A designed minibinder against a TfoX-like protein from Camelimonas

The target was a TfoX-like protein from Camelimonas, and the chain used here may be only one domain of it. The family takes its name from a regulator of natural competence in bacteria.

Target sequence: MAWDPELERHIRAALDGLPWLGEKRMFGGLAWMVEGNMLCAAIKPGLMARVGKAAEAEMLALPGVGPMGAGARRMGGWVLAGEDAWRDGDVRQRLLSTAMAHVMALPPKQP

The site considered here was a mostly greasy patch built on strands, with Met26, Met33, Met38, Ile43, Met48 and Trp78 on its surface. Loops around it supplied Phe27, Met75 and the small residues Gly69, Ala70 and Gly71. Positive charge was scattered through it, at Lys24, Lys44, Arg50, Arg73 and Lys109, and almost no negative charge offset it.

The binder was a 63-residue minibinder of three helices. Every structure and every binding outcome below was computed, not measured, and should be read as a prediction. Each candidate was compared with the current lead, which at first was the starting design.

Starting design: SLKDQLIVLALIFAMENGFEPDEGESSEEFFERLIRRFVKYLKDNGWTDKEIEQVVKALREAA

A model of the two together, with the target as the first chain:
Amino acid sequence: MAWDPELERHIRAALDGLPWLGEKRMFGGLAWMVEGNMLCAAIKPGLMARVGKAAEAEMLALPGVGPMGAGARRMGGWVLAGEDAWRDGDVRQRLLSTAMAHVMALPPKQP
Amino acid sequence: SLKDQLIVLALIFAMENGFEPDEGESSEEFFERLIRRFVKYLKDNGWTDKEIEQVVKALREAA
Repeated sequence: MAWDPELERHIRAALDGLPWLGEKRMFGGLAWMVEGNMLCAAIKPGLMARVGKAAEAEMLALPGVGPMGAGARRMGGWVLAGEDAWRDGDVRQRLLSTAMAHVMALPPKQP
Repeated sequence: SLKDQLIVLALIFAMENGFEPDEGESSEEFFERLIRRFVKYLKDNGWTDKEIEQVVKALREAA
């Protein structure tokens, strides 16, 4: 039910030392928050990242990265990296950097 | 799996709507309020009662 602890370790290493990041646990996932906006999450299927609609196509082209949701329930602007993808340091770094750039440009949300 | 995707949808819904416990709200009360709001969202988006029942069951098992 819980996420892979190795994924959590990789995310923490990539986001190292950013004390302003929030964390929330809900529904068996661990989410990292930037001023009330979700940046990414470690979930059972892998690493989900909020890359935004503008960057989505580029991120989906990375090996092992797919959309969040299916069919009519697809969630634009979110991608999911399975195990092979999030274990790839280049893919992981591109996803997290792209998500950070997108989320940092969003207006802060009230908690 | 479909179950996993539904749980992820609920997670995104909660986070994108800034869903947090109200002052003085127990964890149980908060969870029930979140479920109520998510069920309404699903109904408004054409989900059947059977599908929604499966989602709620999955969320309770994940909690």

The starting design could not be placed on the target with any certainty, so no contacts can be quoted for its residues.

The first candidate carried E20R, in the loop after helix 1. With this substitution, the binder was predicted to bind the target less readily, and the starting design remained the current lead. The new arginine had no dependable placement either. A possible reason is charge: the substitution put a positive side chain where a negative one had been, against a target site rich in lysine and arginine.

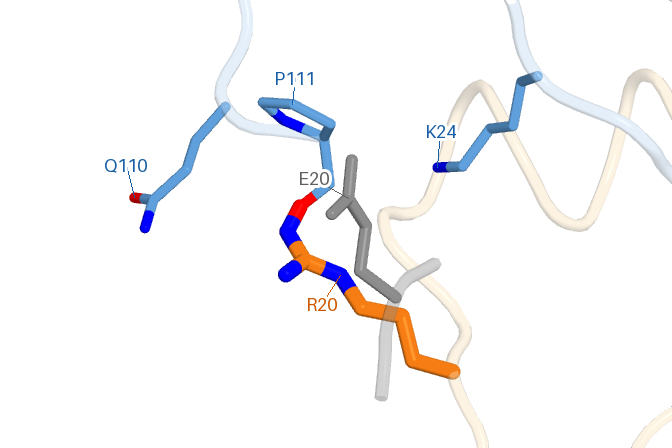
Close-up of E20R, with the old side chain in gray, the new one in orange and target residues Lys24, Gln110 and Pro111 in blue. Dashes in these pictures mark polar contacts in a single prediction; the description keeps to bonds found in a majority of the models.

The next candidate was M15D, towards the end of helix 1, again with no reliable contacts known for the old methionine. Once M15D was introduced, the binder became a weaker binder by prediction, and it was not carried forward. Asp15 could not be placed with confidence. The likely problem was a charged side chain replacing a greasy one on a helix meant to face a greasy surface.

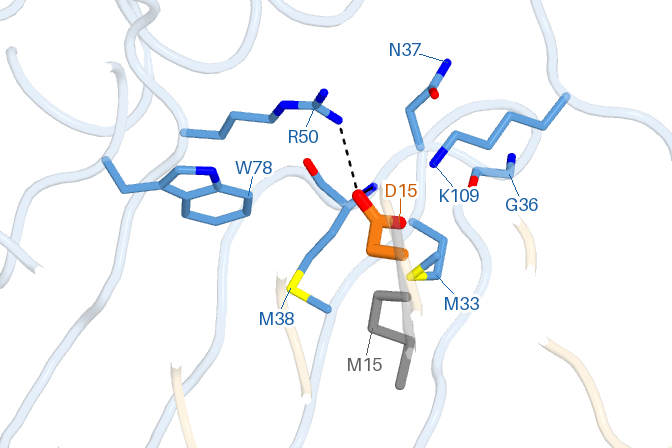
Close-up of M15D, with target residues Met33, Gly36, Asn37, Met38, Arg50, Trp78 and Lys109 drawn.

E20K + F30L + F31D + L59F then changed the loop, two neighbouring positions in helix 2 and one in helix 3. None of the four old residues had a trustworthy contact. According to the prediction, this variant bound the target worse than the current lead, which was kept. The new side chains had no reliable placement, and because the four substitutions came together, the loss cannot be assigned to any one of them.

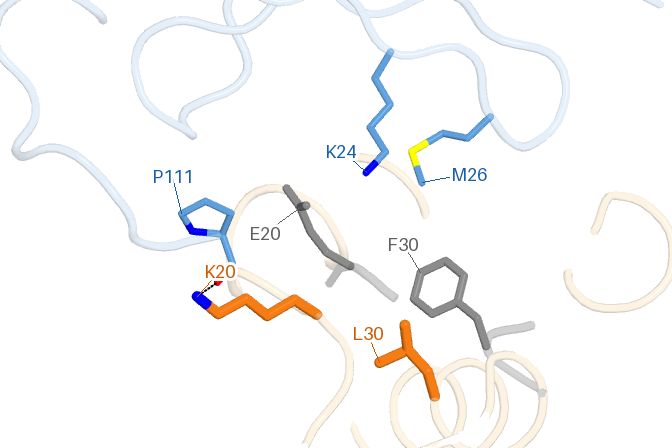
Close-up of E20K and F30L, with target residues Lys24, Met26 and Pro111 drawn.

F19Q replaced an aromatic loop residue, whose role at the interface was unknown, with a polar one. According to the structural model, F19Q left binding to the target essentially unaffected, and the current lead stayed as it was. Gln19 gained no identifiable contact. The simplest inference is that this side chain mattered little to binding.

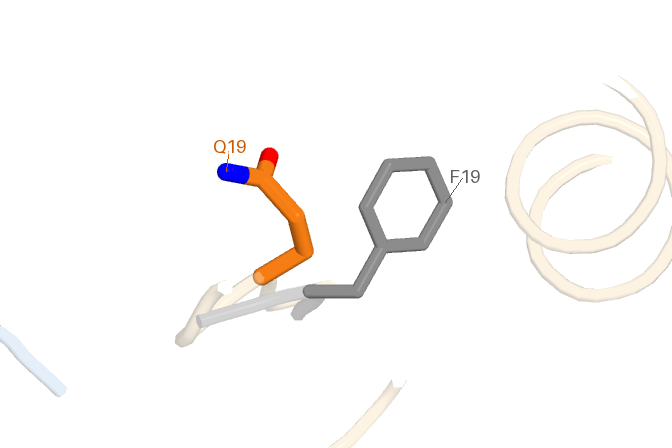
Close-up of F19Q, where no target residue is close enough to be drawn.

G18F, one position earlier in the same loop, swapped a residue with no side chain for a large aromatic one. With it, the binder was predicted to bind the target about as before, and it was not adopted. Phe18 had no dependable contact, so nothing in the model shows the added bulk being used.

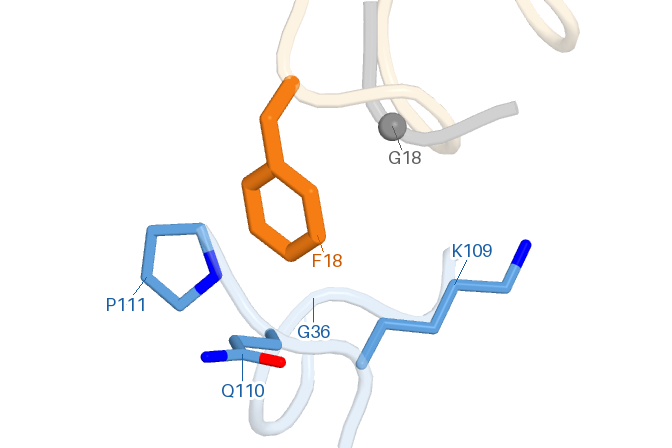
Close-up of G18F, with target residues Gly36, Lys109, Gln110 and Pro111 drawn.

L11V shortened a greasy side chain in the middle of helix 1; the old leucine had no reliable contacts to report. Once L11V was introduced, the binder became a weaker binder by prediction, and the current lead was unchanged. Val11 could not be placed confidently. Since both residues are greasy, the loss of size is the likelier cause.

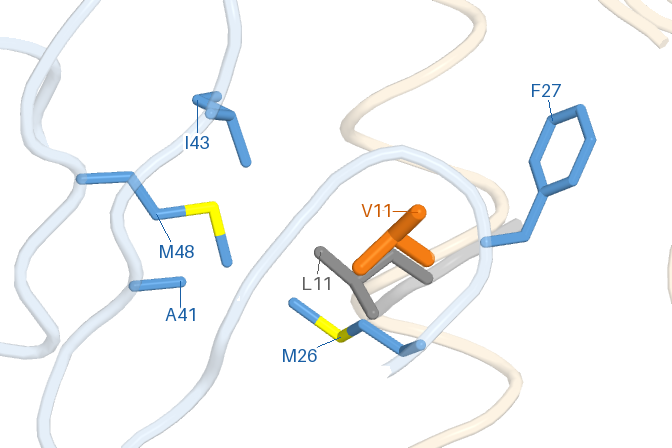
Close-up of L11V, with target residues Met26, Phe27, Ala41, Ile43 and Met48 drawn.

L11A + E16L + E20F + E61D altered two positions in helix 1, the loop and the end of helix 3, all without known contacts beforehand. According to the prediction, this variant bound the target worse than the current lead and was dropped. No dependable contacts appeared. Two of the substitutions removed negative charge and one cut down a greasy side chain, but their effects cannot be separated.

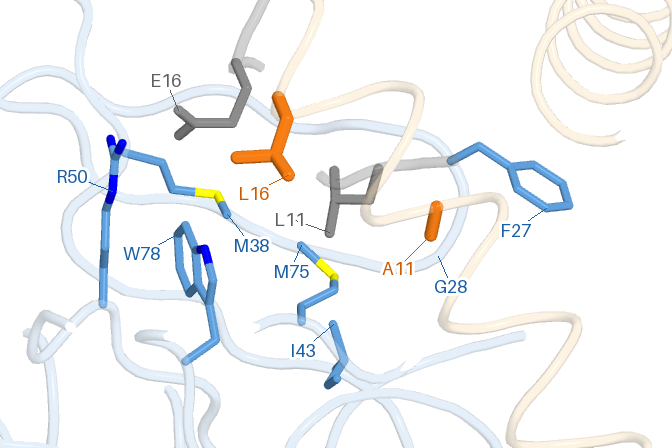
Close-up of E16L and L11A, with target residues Phe27, Gly28, Met38, Ile43, Arg50, Met75 and Trp78 drawn.

F31V put a smaller greasy residue in helix 2, where the old phenylalanine had no certain contact. According to the structural model, F31V increased binding to the target, and it became the current lead. The complex could now be placed with some confidence, with Val31 resting against the target's Phe27. The smaller side chain may have fitted better beside that ring, although the starting design offers no reliable contacts for comparison.

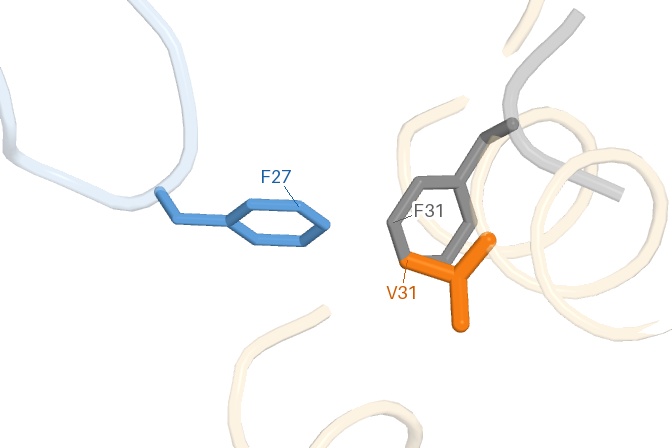
Close-up of F31V, with target residue Phe27 drawn.

E16A removed a busy side chain from helix 1. In the current lead, Glu16 formed salt bridges with Arg50 and Lys109, its side chain hydrogen-bonded to the backbone of Met38, and its own backbone hydrogen-bonded to Lys109. With E16A, the binder was predicted to bind the target far less readily, so Glu16 was kept. The confident placement disappeared. Alanine has neither the charge nor the polar group needed for those side-chain bonds, which probably explains the size of the drop.

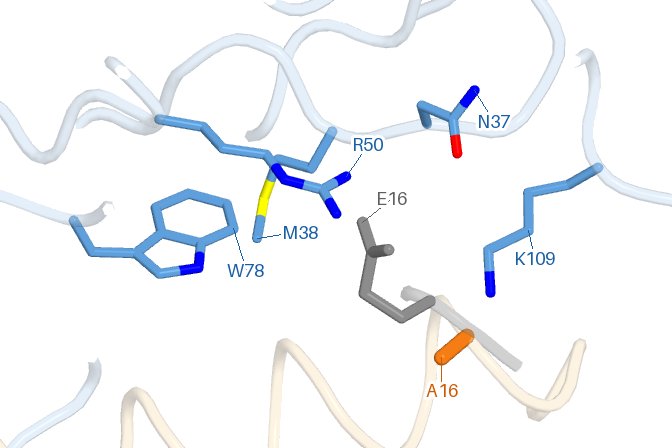
Close-up of E16A, with target residues Asn37, Met38, Arg50, Trp78 and Lys109 drawn.

Q5S came near the start of helix 1, where Gln5 lay against Gly69 and Ala70 and its side chain hydrogen-bonded to the backbone of Gly71. Once Q5S was introduced, the binder became a weaker binder by prediction, and the current lead stood. Ser5 had no dependable contact. Serine is polar too, but it is shorter and probably could not reach as far.

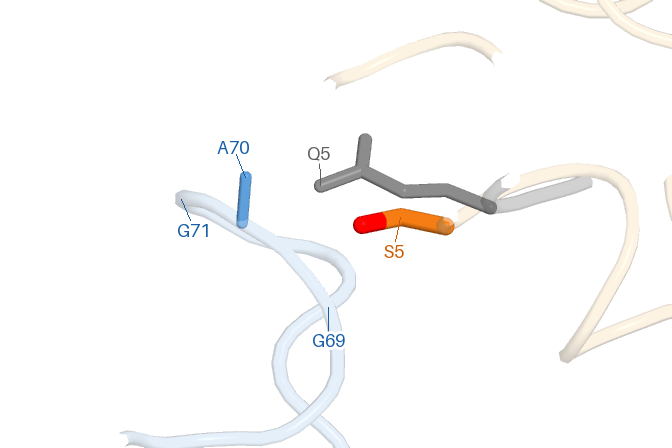
Close-up of Q5S, with target residues Gly69, Ala70 and Gly71 drawn.

L11M returned to the middle of helix 1, where Leu11 touched Phe27. According to the prediction, the L11M variant bound the target far better than the current lead and replaced it. Met11 now reached Met26, Phe27 and Gly29. Nearby, Leu6 gained contact with Ala70, and the backbone of Met15 hydrogen-bonded to Lys24, while Ile12 lost its contact with Met75. Methionine's longer, flexible side chain probably covered more of this greasy surface.

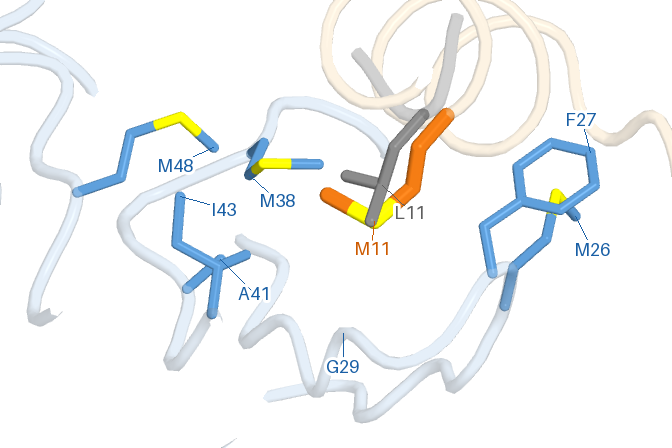
Close-up of L11M, with target residues Met26, Phe27, Gly29, Met38, Ala41, Ile43 and Met48 drawn.

D4E lengthened an acidic side chain near the start of helix 1 that had no lasting contact with the target. According to the structural model, D4E left binding to the target essentially unaffected, and it was not carried forward. Glu4 found no lasting contact either, which is consistent with the flat result.

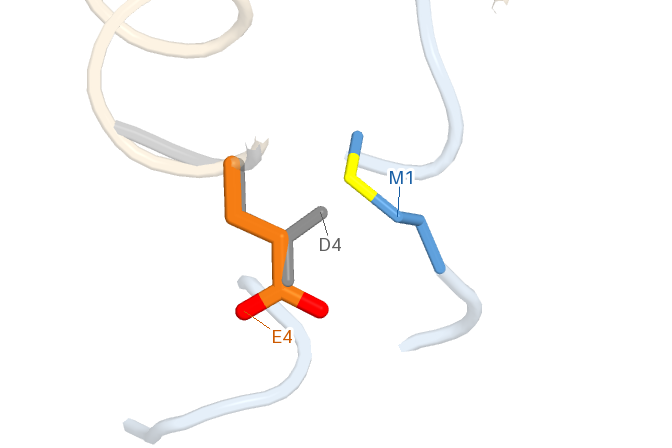
Close-up of D4E, with target residue Met1 drawn.

Q5A tested position 5 again, where Gln5 still touched Gly69 and held the backbone of Gly71 through its side chain. With Q5A, the binder was predicted to bind the target far less readily, and the current lead was retained. Ala5 only grazed Gly69, and contacts made by Leu6, Met11 and Glu16 were lost as well. Alanine cannot make the side-chain hydrogen bond to Gly71, a likely part of the cost.

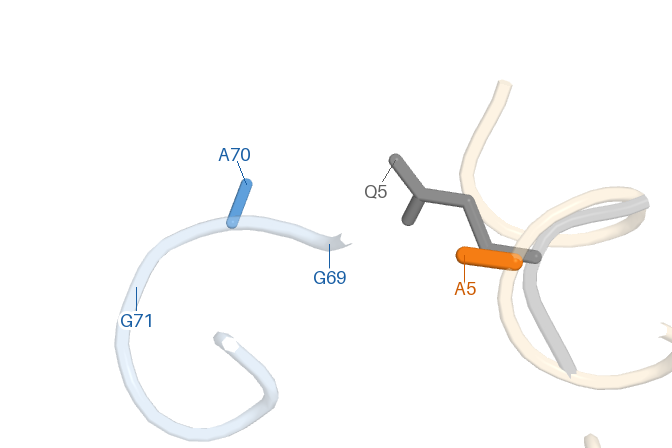
Close-up of Q5A, with target residues Gly69, Ala70 and Gly71 drawn.

D4E + Q5E + I7L + M15L changed four positions along helix 1. Asp4 had no lasting contact, Gln5 was as described above, Ile7 touched Phe27, and Met15 lay among Lys24, Arg25, Met26, Ala31, Met33 and Met38. Once the four were introduced, the binder became a tighter binder by prediction and the new current lead. Glu4 now touched Met1 and formed a salt bridge with Lys44. Glu5 kept the bond to the Gly71 backbone but not the contact with Gly69. Leu7 stayed on Phe27, and Leu15 kept Lys24, Met26, Met33 and Met38. Added negative charge near a positive site may have helped, but the gain belongs to the set.

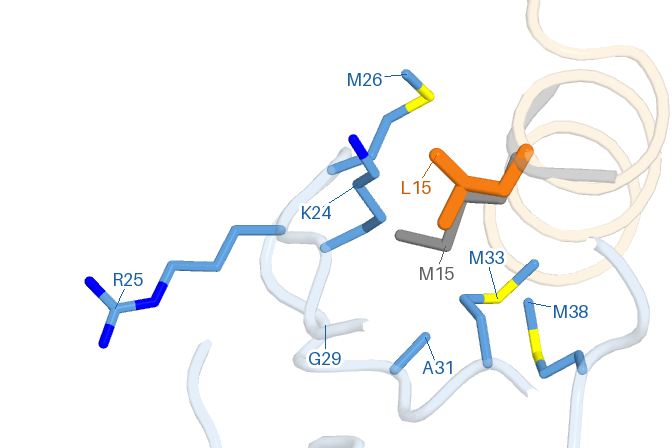
Close-up of M15L, with target residues Lys24, Arg25, Met26, Gly29, Ala31, Met33 and Met38 drawn.

L2Q + E4P + A10Y + L15H also fell in helix 1. Leu2 only brushed Gly71, Glu4 held Met1 and Lys44, Ala10 touched Phe27, and Leu15 sat among Lys24 and the three methionines. According to the prediction, this variant bound the target far worse than the current lead, which was kept. All four positions lost their dependable contacts. Proline tends to disturb helices, and tyrosine and histidine changed size and polarity at greasy contacts, but the damage cannot be divided among them.

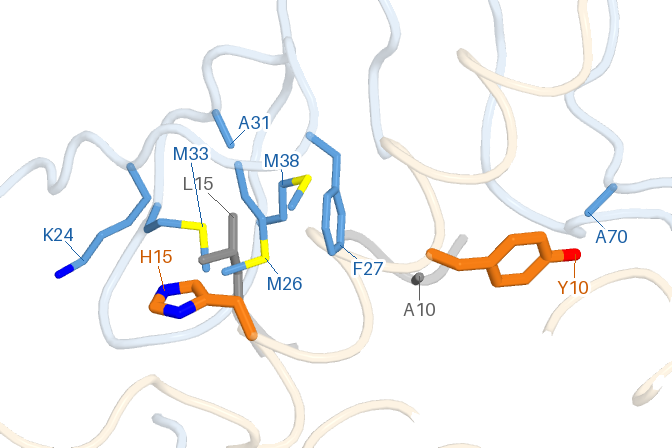
Close-up of L15H and A10Y, with the variant laid onto the earlier design's pose and target residues Lys24, Met26, Phe27, Ala31, Met33, Met38 and Ala70 drawn.

L9V trimmed a greasy side chain in helix 1 that rested on Ala70 and Met75. According to the structural model, L9V left binding to the target essentially unaffected, and it was not adopted. Val9 made only slight contact with the same two residues. The smaller side chain explains the thinner contact, and the flat outcome suggests that this contact contributed little.

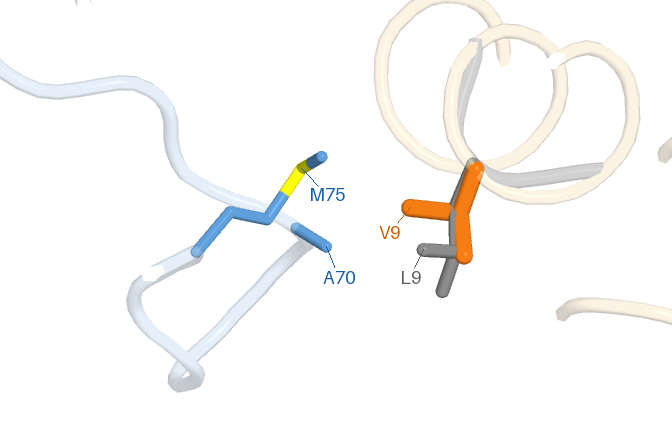
Close-up of L9V, with target residues Ala70 and Met75 drawn.

The best design overall was therefore the one carrying F31V, L11M and D4E + Q5E + I7L + M15L. It was predicted to bind far better than the starting design, with a confidently modelled interface.

Final design: SLKEELLVLAMIFALENGFEPDEGESSEEFVERLIRRFVKYLKDNGWTDKEIEQVVKALREAA

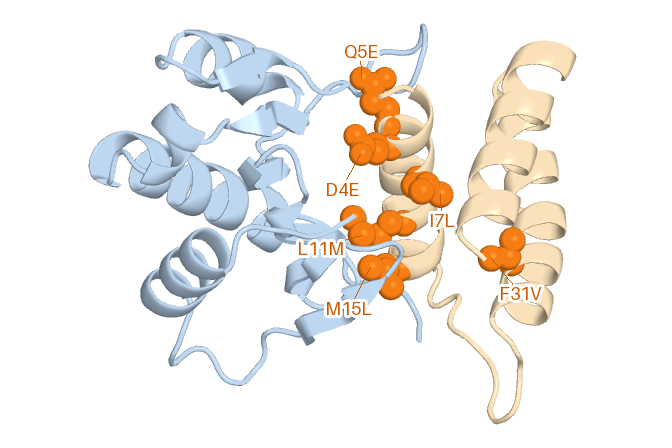
The whole final complex, with the target in pale blue, the binder in pale orange and the side chains that differ from the start as orange spheres.

For this target, the predictions favor a binder whose first helix carries most of the interface, with a greasy face and acidic residues placed to meet positive charge. Position 11 favored methionine, which reached Met26 and Gly29 in the final model; valine did worse than leucine, and alanine also lost ground, though in a group. Position 15 favored a greasy side chain among Met26, Met33 and Met38. Aspartate there was unfavorable, and histidine appeared only in a failed group. Leu7 on Phe27, Val8 on Ile43 and Met48, and Ile12 on Met38, Met48 and Trp78 completed the greasy face.

Position 16 favored glutamate, which paired with Arg50 and bonded to the Met38 backbone. Position 5 favored a side chain long enough to hydrogen-bond to the Gly71 backbone: glutamine did so, as did glutamate within a successful group, while serine and alanine fell short. Glu20 paired with Lys24 in the final model, and arginine there was unfavorable. Glu4 paired with Lys44, though D4E alone had changed nothing, so its value remains uncertain.

The other two helices played a supporting part. Phe30 touched Met26, Leu34 and Leu59 touched Phe27, and Glu51 paired with Arg73. Valine was favored over phenylalanine at position 31, but its contact with Phe27 was absent from the final model, so the reason is unsettled. Positions 9, 18 and 19 tolerated the single changes tried. What the predictions advise against is removing the acidic or hydrogen-bonding side chains at 16 and 5, shortening the side chain at 11, or placing a negative charge at 15.